Side-chain replacements in a minibinder against ribosomal protein uS8

The target was small ribosomal subunit protein uS8 from the Microgenomates group.

Target sequence: MMVTNPVGDLLTRVRNAALARKPEVTAPYSKAKNAVAQVLKSEGYLSEVGRGANNQLVLTIALKRRRPVITGIRNISRPGLRIYRKAGNLPRPLGGAGVSIISTSRGVMTNKEAKKLGLGGEVLGEIW

Starting binder sequence: GVKSAAIEIDKNGVEFYAVTFYDGVIVRVEKADFPTPNMVFERLKDIFPDDAEELRILLAKLQ

All structures and changes in binding described here were predicted by computation, not measured in the laboratory.

Trial 1. With the starting design as the parent, meaning the best design so far, binder phenylalanine 48 was changed to valine. This loop residue had rested against target Ile83. The replacement was a large loss for predicted binding, and the parent was kept. The variant could not be placed reliably on the target, so the reason is uncertain, but valine may have been too short to cover Ile83 as the ring had.

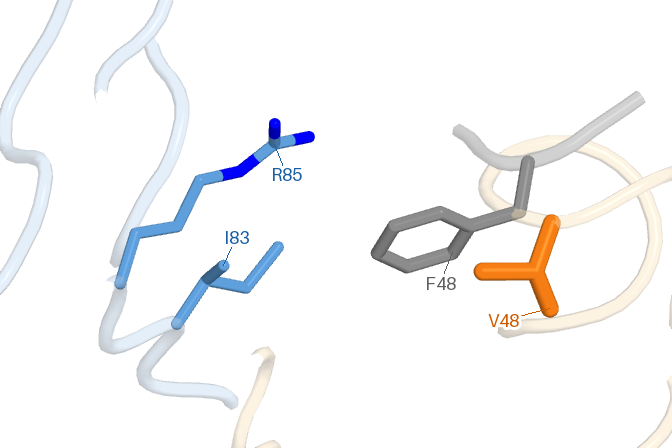
Phenylalanine 48 to valine, with the old side chain in gray, the new one in orange, and target Ile83 and Arg85 in blue. Here and below, any dashes link polar atoms that lie close in one sampled model; only those that persist from model to model count as bonds in the text.

Trial 2. Glycine 24, in the binder's third strand, was changed to tryptophan. The glycine had only grazed target Tyr84 and Lys86. This variant was predicted to bind the target worse and was set aside. No dependable arrangement of the complex emerged. The site may have lacked room for an indole ring, or needed a backbone shape that glycine adopts more easily.

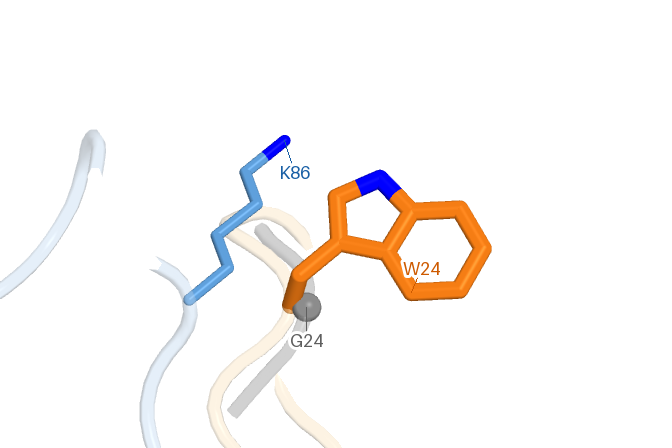
Glycine 24 to tryptophan, beside target Lys86.

Trial 3. Binder arginine 28, whose backbone was hydrogen-bonded to that of target Arg82, was changed to tyrosine. Introducing tyrosine was expected to lower binding sharply, and the parent stood. The variant's position on the target was uncertain. Tyrosine can form the same backbone bond, so the parent's contact did not explain the loss.

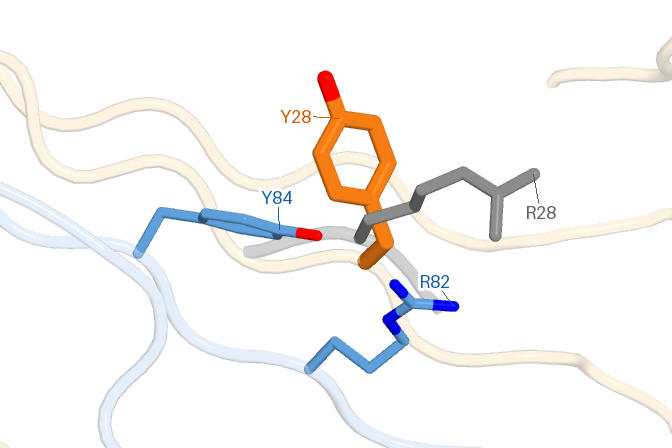
Arginine 28 to tyrosine, with target Arg82 and Tyr84.

Trial 4. Isoleucine 26, in the same binder strand, was changed to leucine. Its main chain had paired with that of target Tyr84. Following the replacement, the modelled complex showed severely impaired binding, and isoleucine was retained. No new contacts could be assigned with confidence, and it was unclear why so modest a change cost so much.

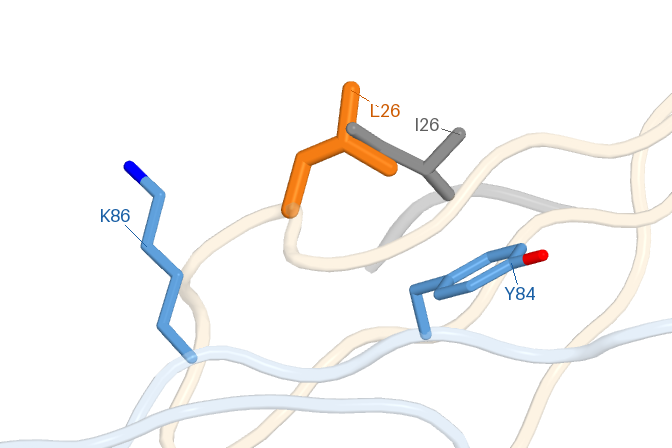
Isoleucine 26 to leucine, laid onto the parent's pose, with target Tyr84 and Lys86.

Trial 5. Binder valine 29, a strand residue lying against target Leu81, was changed to tyrosine. Predicted affinity fell steeply, and the variant was dropped. Its binding geometry was unresolved, but a plausible reading is that the space beside Leu81 could not hold a large aromatic ring.

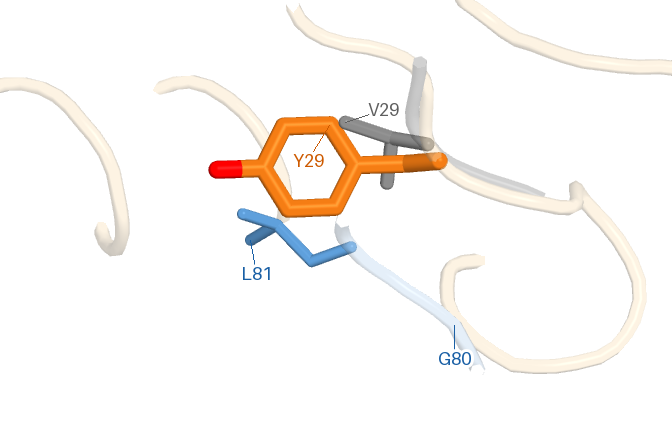
Valine 29 to tyrosine, superimposed on the parent's pose, with target Gly80 and Leu81.

Trial 6. Phenylalanine 34, in a binder loop touching target Arg78 and Leu81, was changed to tryptophan. The replacement was a major loss for computed binding and was not kept. The prediction gave no trustworthy placement of the binder. Since both side chains are aromatic, the greater size or different shape of tryptophan was the likelier difficulty.

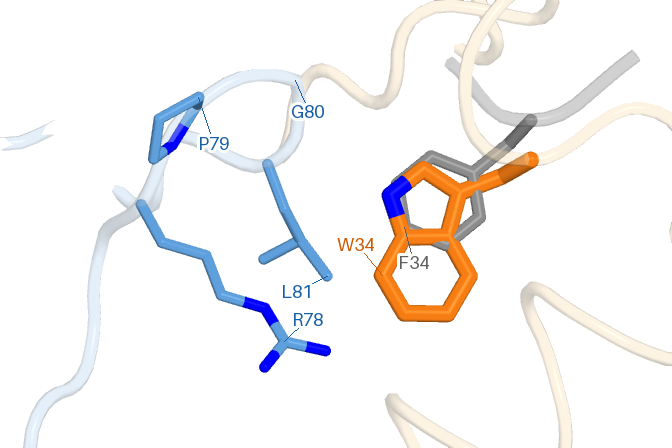
Phenylalanine 34 to tryptophan, with target Arg78, Pro79, Gly80 and Leu81.

Trial 7. Isoleucine 47, in the binder's first helix, was changed to glutamate. It had made a nonpolar contact with target Ile83. The variant was predicted to bind less well, leaving the parent in place. Its contacts were too uncertain to read, although a carboxylate against Ile83 would probably have given up water without finding a polar partner.

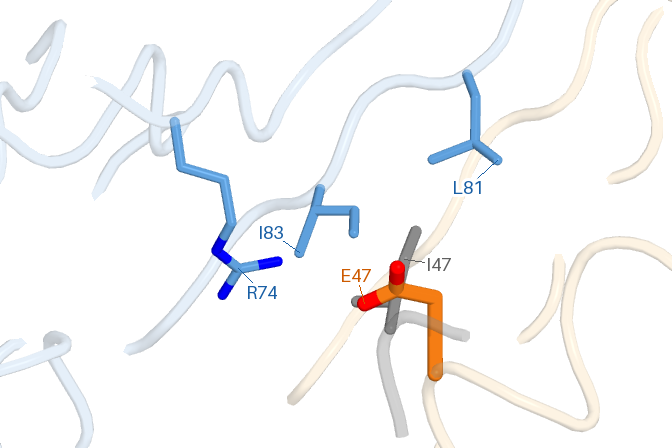
Isoleucine 47 to glutamate, with target Arg74, Leu81 and Ile83.

Trial 8. Binder valine 27, which met target Ile83 from the third strand, was changed to leucine. Introducing leucine greatly lowered predicted binding, so valine stayed. The complex could not be modelled with confidence. Leucine is longer and branches farther from the backbone, and it may have fitted poorly despite being hydrophobic.

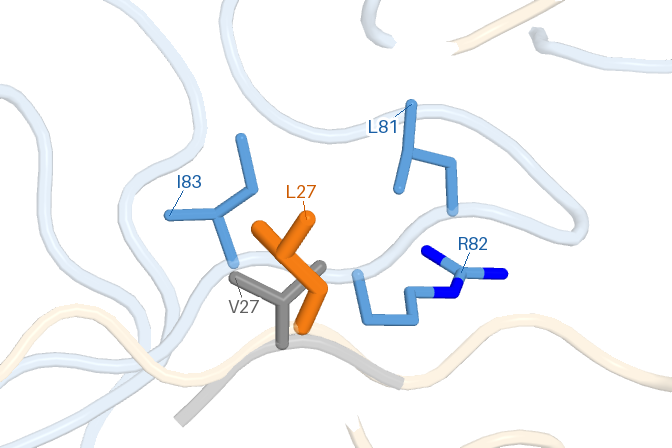
Valine 27 to leucine, with target Leu81, Arg82 and Ile83.

Trial 9. Binder isoleucine 26, the backbone partner of target Tyr84, was changed to glutamate. Following this replacement, the modelled complex showed essentially unchanged binding, and the parent was retained. Glu26 preserved the main-chain hydrogen bond. The position therefore seemed to require neither a hydrophobic nor a beta-branched side chain, which left the leucine result unexplained.

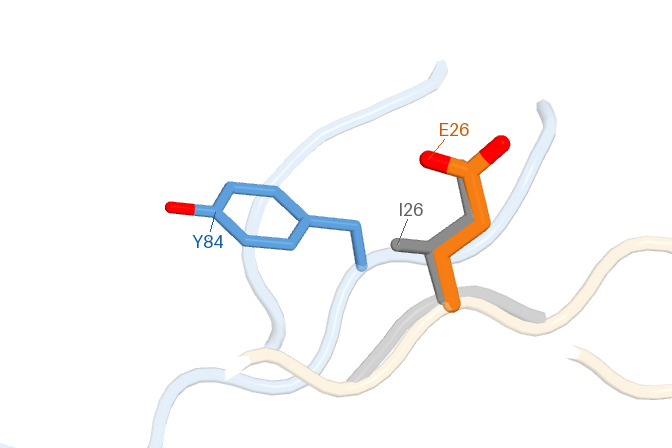
Isoleucine 26 to glutamate, beside target Tyr84.

Trial 10. Binder valine 25, a strand residue in contact with target Arg85, was changed to threonine. Predicted affinity went up, and the variant became the parent. Thr25 still lay against Arg85, while the hydrogen bond from binder Asp23 to target Asn89 gave way to one involving the backbone. Threonine keeps the shape of valine but trades a methyl for a hydroxyl, which may have better suited the polar surroundings of an arginine.

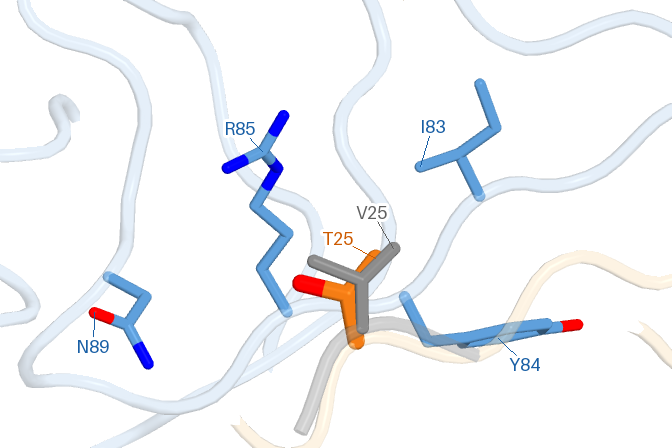
Valine 25 to threonine, with target Ile83, Tyr84, Arg85 and Asn89.

Trial 11. In the parent carrying Thr25, isoleucine 26 was changed to tyrosine. Its link to target Tyr84 had been through the backbone. This variant was predicted to bind the target better and was carried forward. Tyr26 kept the hydrogen bond and also settled against Tyr84, although binder Phe34 lost contact with target Arg78. Packing between the two tyrosines, an interaction that neither isoleucine nor glutamate had supplied, probably accounted for the gain.

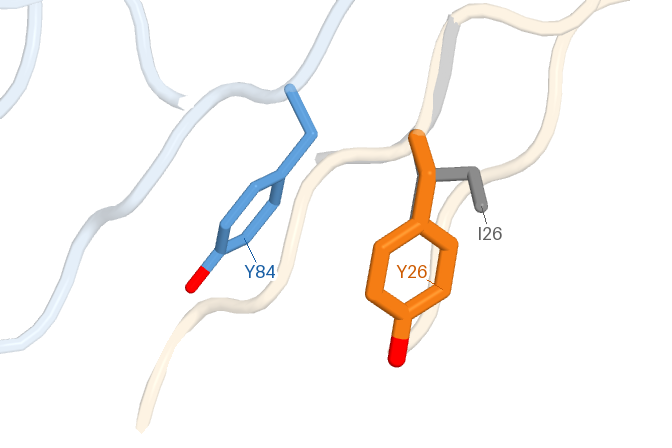
Isoleucine 26 to tyrosine, beside target Tyr84.

Trial 12. In the parent carrying Thr25 and Tyr26, valine 29, which touched target Leu81, was changed to alanine. Introducing alanine raised computed binding, and this variant became the parent. Ala29 still reached Leu81, and binder Val27 now did so too. A smaller side chain may have let the strand sit closer to the target, a reading consistent with the heavy predicted loss for tyrosine here.

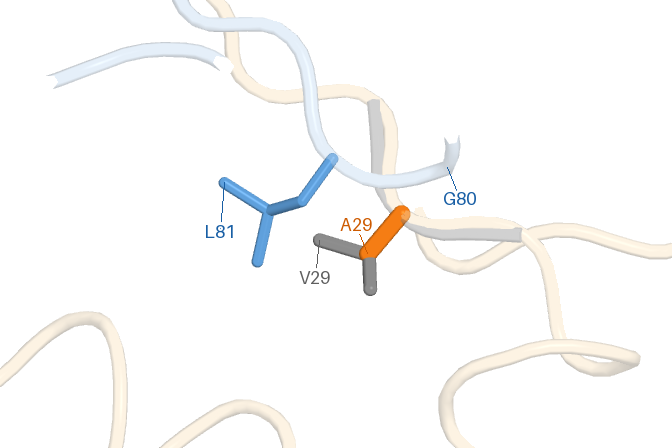
Valine 29 to alanine, with target Gly80 and Leu81.

Trial 13. Binder threonine 25, resting on target Arg85, was changed to tryptophan. Following the replacement, the complex showed impaired binding in the prediction, so threonine was kept. Trp25 spread across target Ile83, Arg85, Pro91 and Val123, and backbone hydrogen bonds appeared from binder Asp23 and Gly24 to target Arg85 and Lys86, respectively. However, Asp23 let go of target Asn89, and binder Val27 parted from target Leu81. The bulky ring may have won its broader contact by shifting the strand out of a better position.

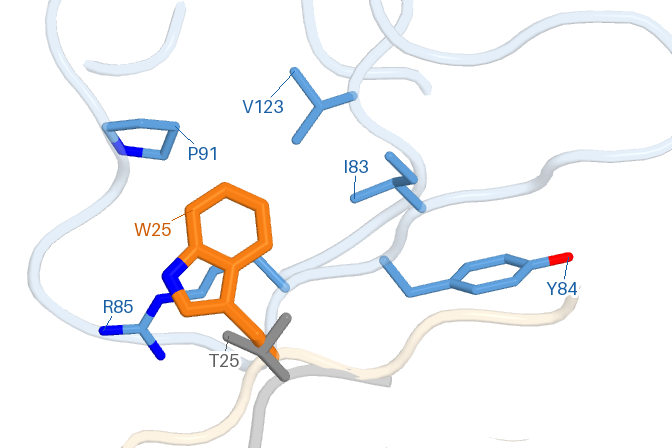
Threonine 25 to tryptophan, with target Ile83, Tyr84, Arg85, Pro91 and Val123.

Trial 14. Arginine 43, in the binder's first helix, was changed to methionine. In the parent it hydrogen-bonded to the backbone of target Asn75 and Ile76 and leaned on target Leu81. Predicted affinity went down, and the replacement was discarded. Met43 touched target Arg78 and Leu81 but lacked the hydrogen bonds, and binder Val27, Ala29 and Leu44 all lost contact with Leu81. Methionine may have disturbed the way its neighbors gathered around that leucine.

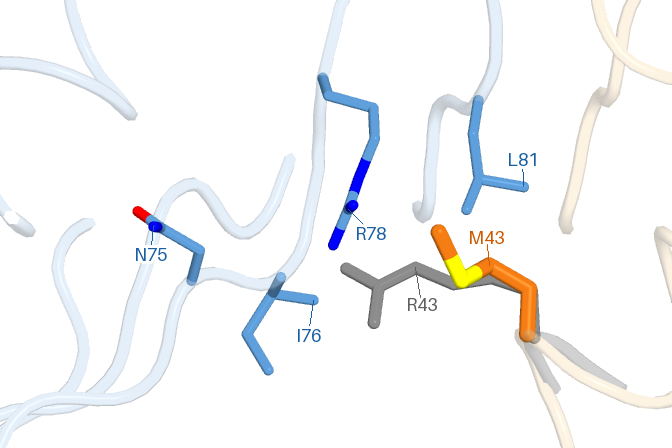
Arginine 43 to methionine, with target Asn75, Ile76, Arg78 and Leu81.

Trial 15. Binder arginine 28, paired through its main chain with target Arg82, was changed to leucine. This was a large loss for predicted binding, and arginine remained. The backbone bond survived, but binder Asp33 and Phe34 no longer touched target Gly80. Together with the tyrosine result, this suggested that the arginine side chain mattered indirectly, perhaps by helping to position the neighboring binder loop.

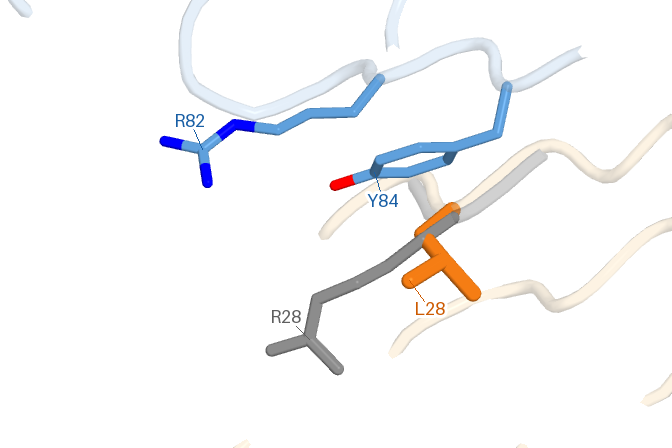
Arginine 28 to leucine, with target Arg82 and Tyr84.

Trial 16. Binder arginine 43, which contacted target Asn75, Ile76 and Leu81, was changed to alanine. The variant was expected to bind about as well as the parent and was not adopted. Ala43 only brushed target Arg78 and Leu81, and binder Val27 and Ala29 drew away from Leu81. The arginine's hydrogen bonds thus appeared dispensable. The methionine penalty more likely came from awkward packing, possibly the loss of the binder Leu44 contact that alanine spared.

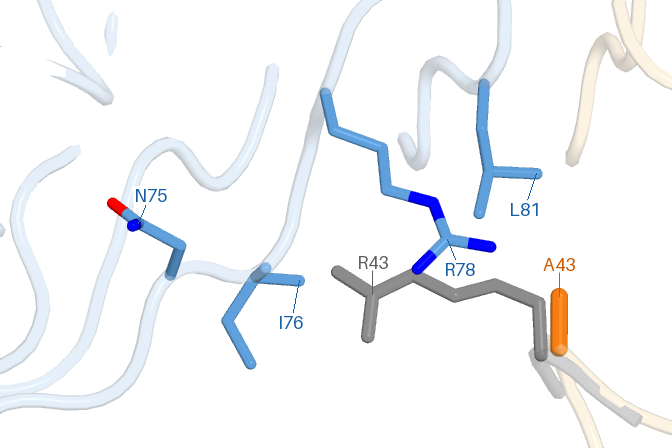
Arginine 43 to alanine, with target Asn75, Ile76, Arg78 and Leu81.

Trial 17. Aspartate 33, in a binder loop against target Gly80, was changed to lysine. Introducing lysine left predicted binding about the same, and the parent was kept. Lys33 maintained the contact with Gly80, which suggested that the sign of the charge mattered little at this position.

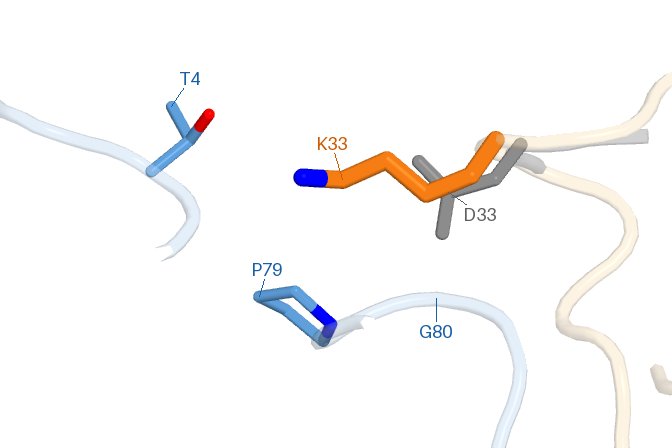
Aspartate 33 to lysine, with target Thr4, Pro79 and Gly80.

The best design overall was that of trial 12, combining valine 25 to threonine, isoleucine 26 to tyrosine and valine 29 to alanine. It ranked far above the starting design in predicted binding, and its interface was modelled with confidence.

Final binder sequence: GVKSAAIEIDKNGVEFYAVTFYDGTYVRAEKADFPTPNMVFERLKDIFPDDAEELRILLAKLQ

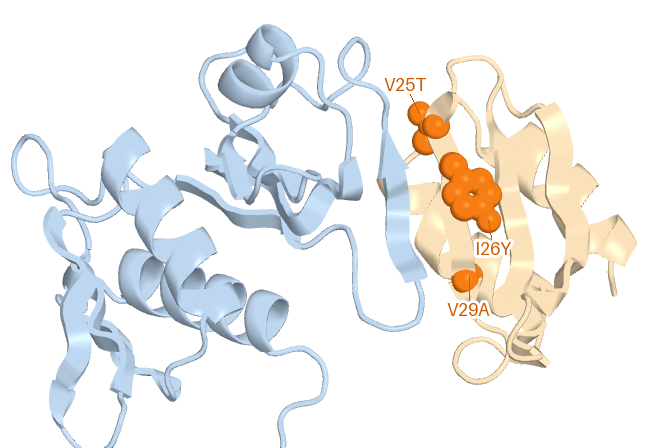
The whole final complex, with the target in pale blue, the binder in pale orange, and the side chains that differ from the start as orange spheres.

For this target, the predictions favored a binder strand paired with the target's backbone, with binder positions 26, 28 and 30 hydrogen-bonded to target Tyr84, Arg82 and Gly80. Along that strand they preferred a compact, polar threonine at 25 beside target Arg85, a tyrosine at 26 against target Tyr84, valine at 27, arginine at 28 and a small alanine at 29.

They also favored closely fitted nonpolar cover for target Leu81 and Ile83. Binder Ala29, Phe34 and Leu44 met the former, Ile47 and Phe48 met the latter, and Val27 bridged them. Around this patch, binder Asp23 and Asp46 made backbone hydrogen bonds with target Asn89 and Arg74, though neither was tested by replacement. Binder position 33 tolerated a reversed charge, and 43 tolerated alanine but not methionine.

The binder changes to avoid, according to the predictions, were large rings at 24, 25, 28 and 29, leucine at 26, 27 or 28, a bigger ring at 34, a negative charge at 47 and a shortening to valine at 48. Added bulk was favored where it met target Tyr84 and left the strand pairing intact, but a broader contact alone did not ensure better predicted binding.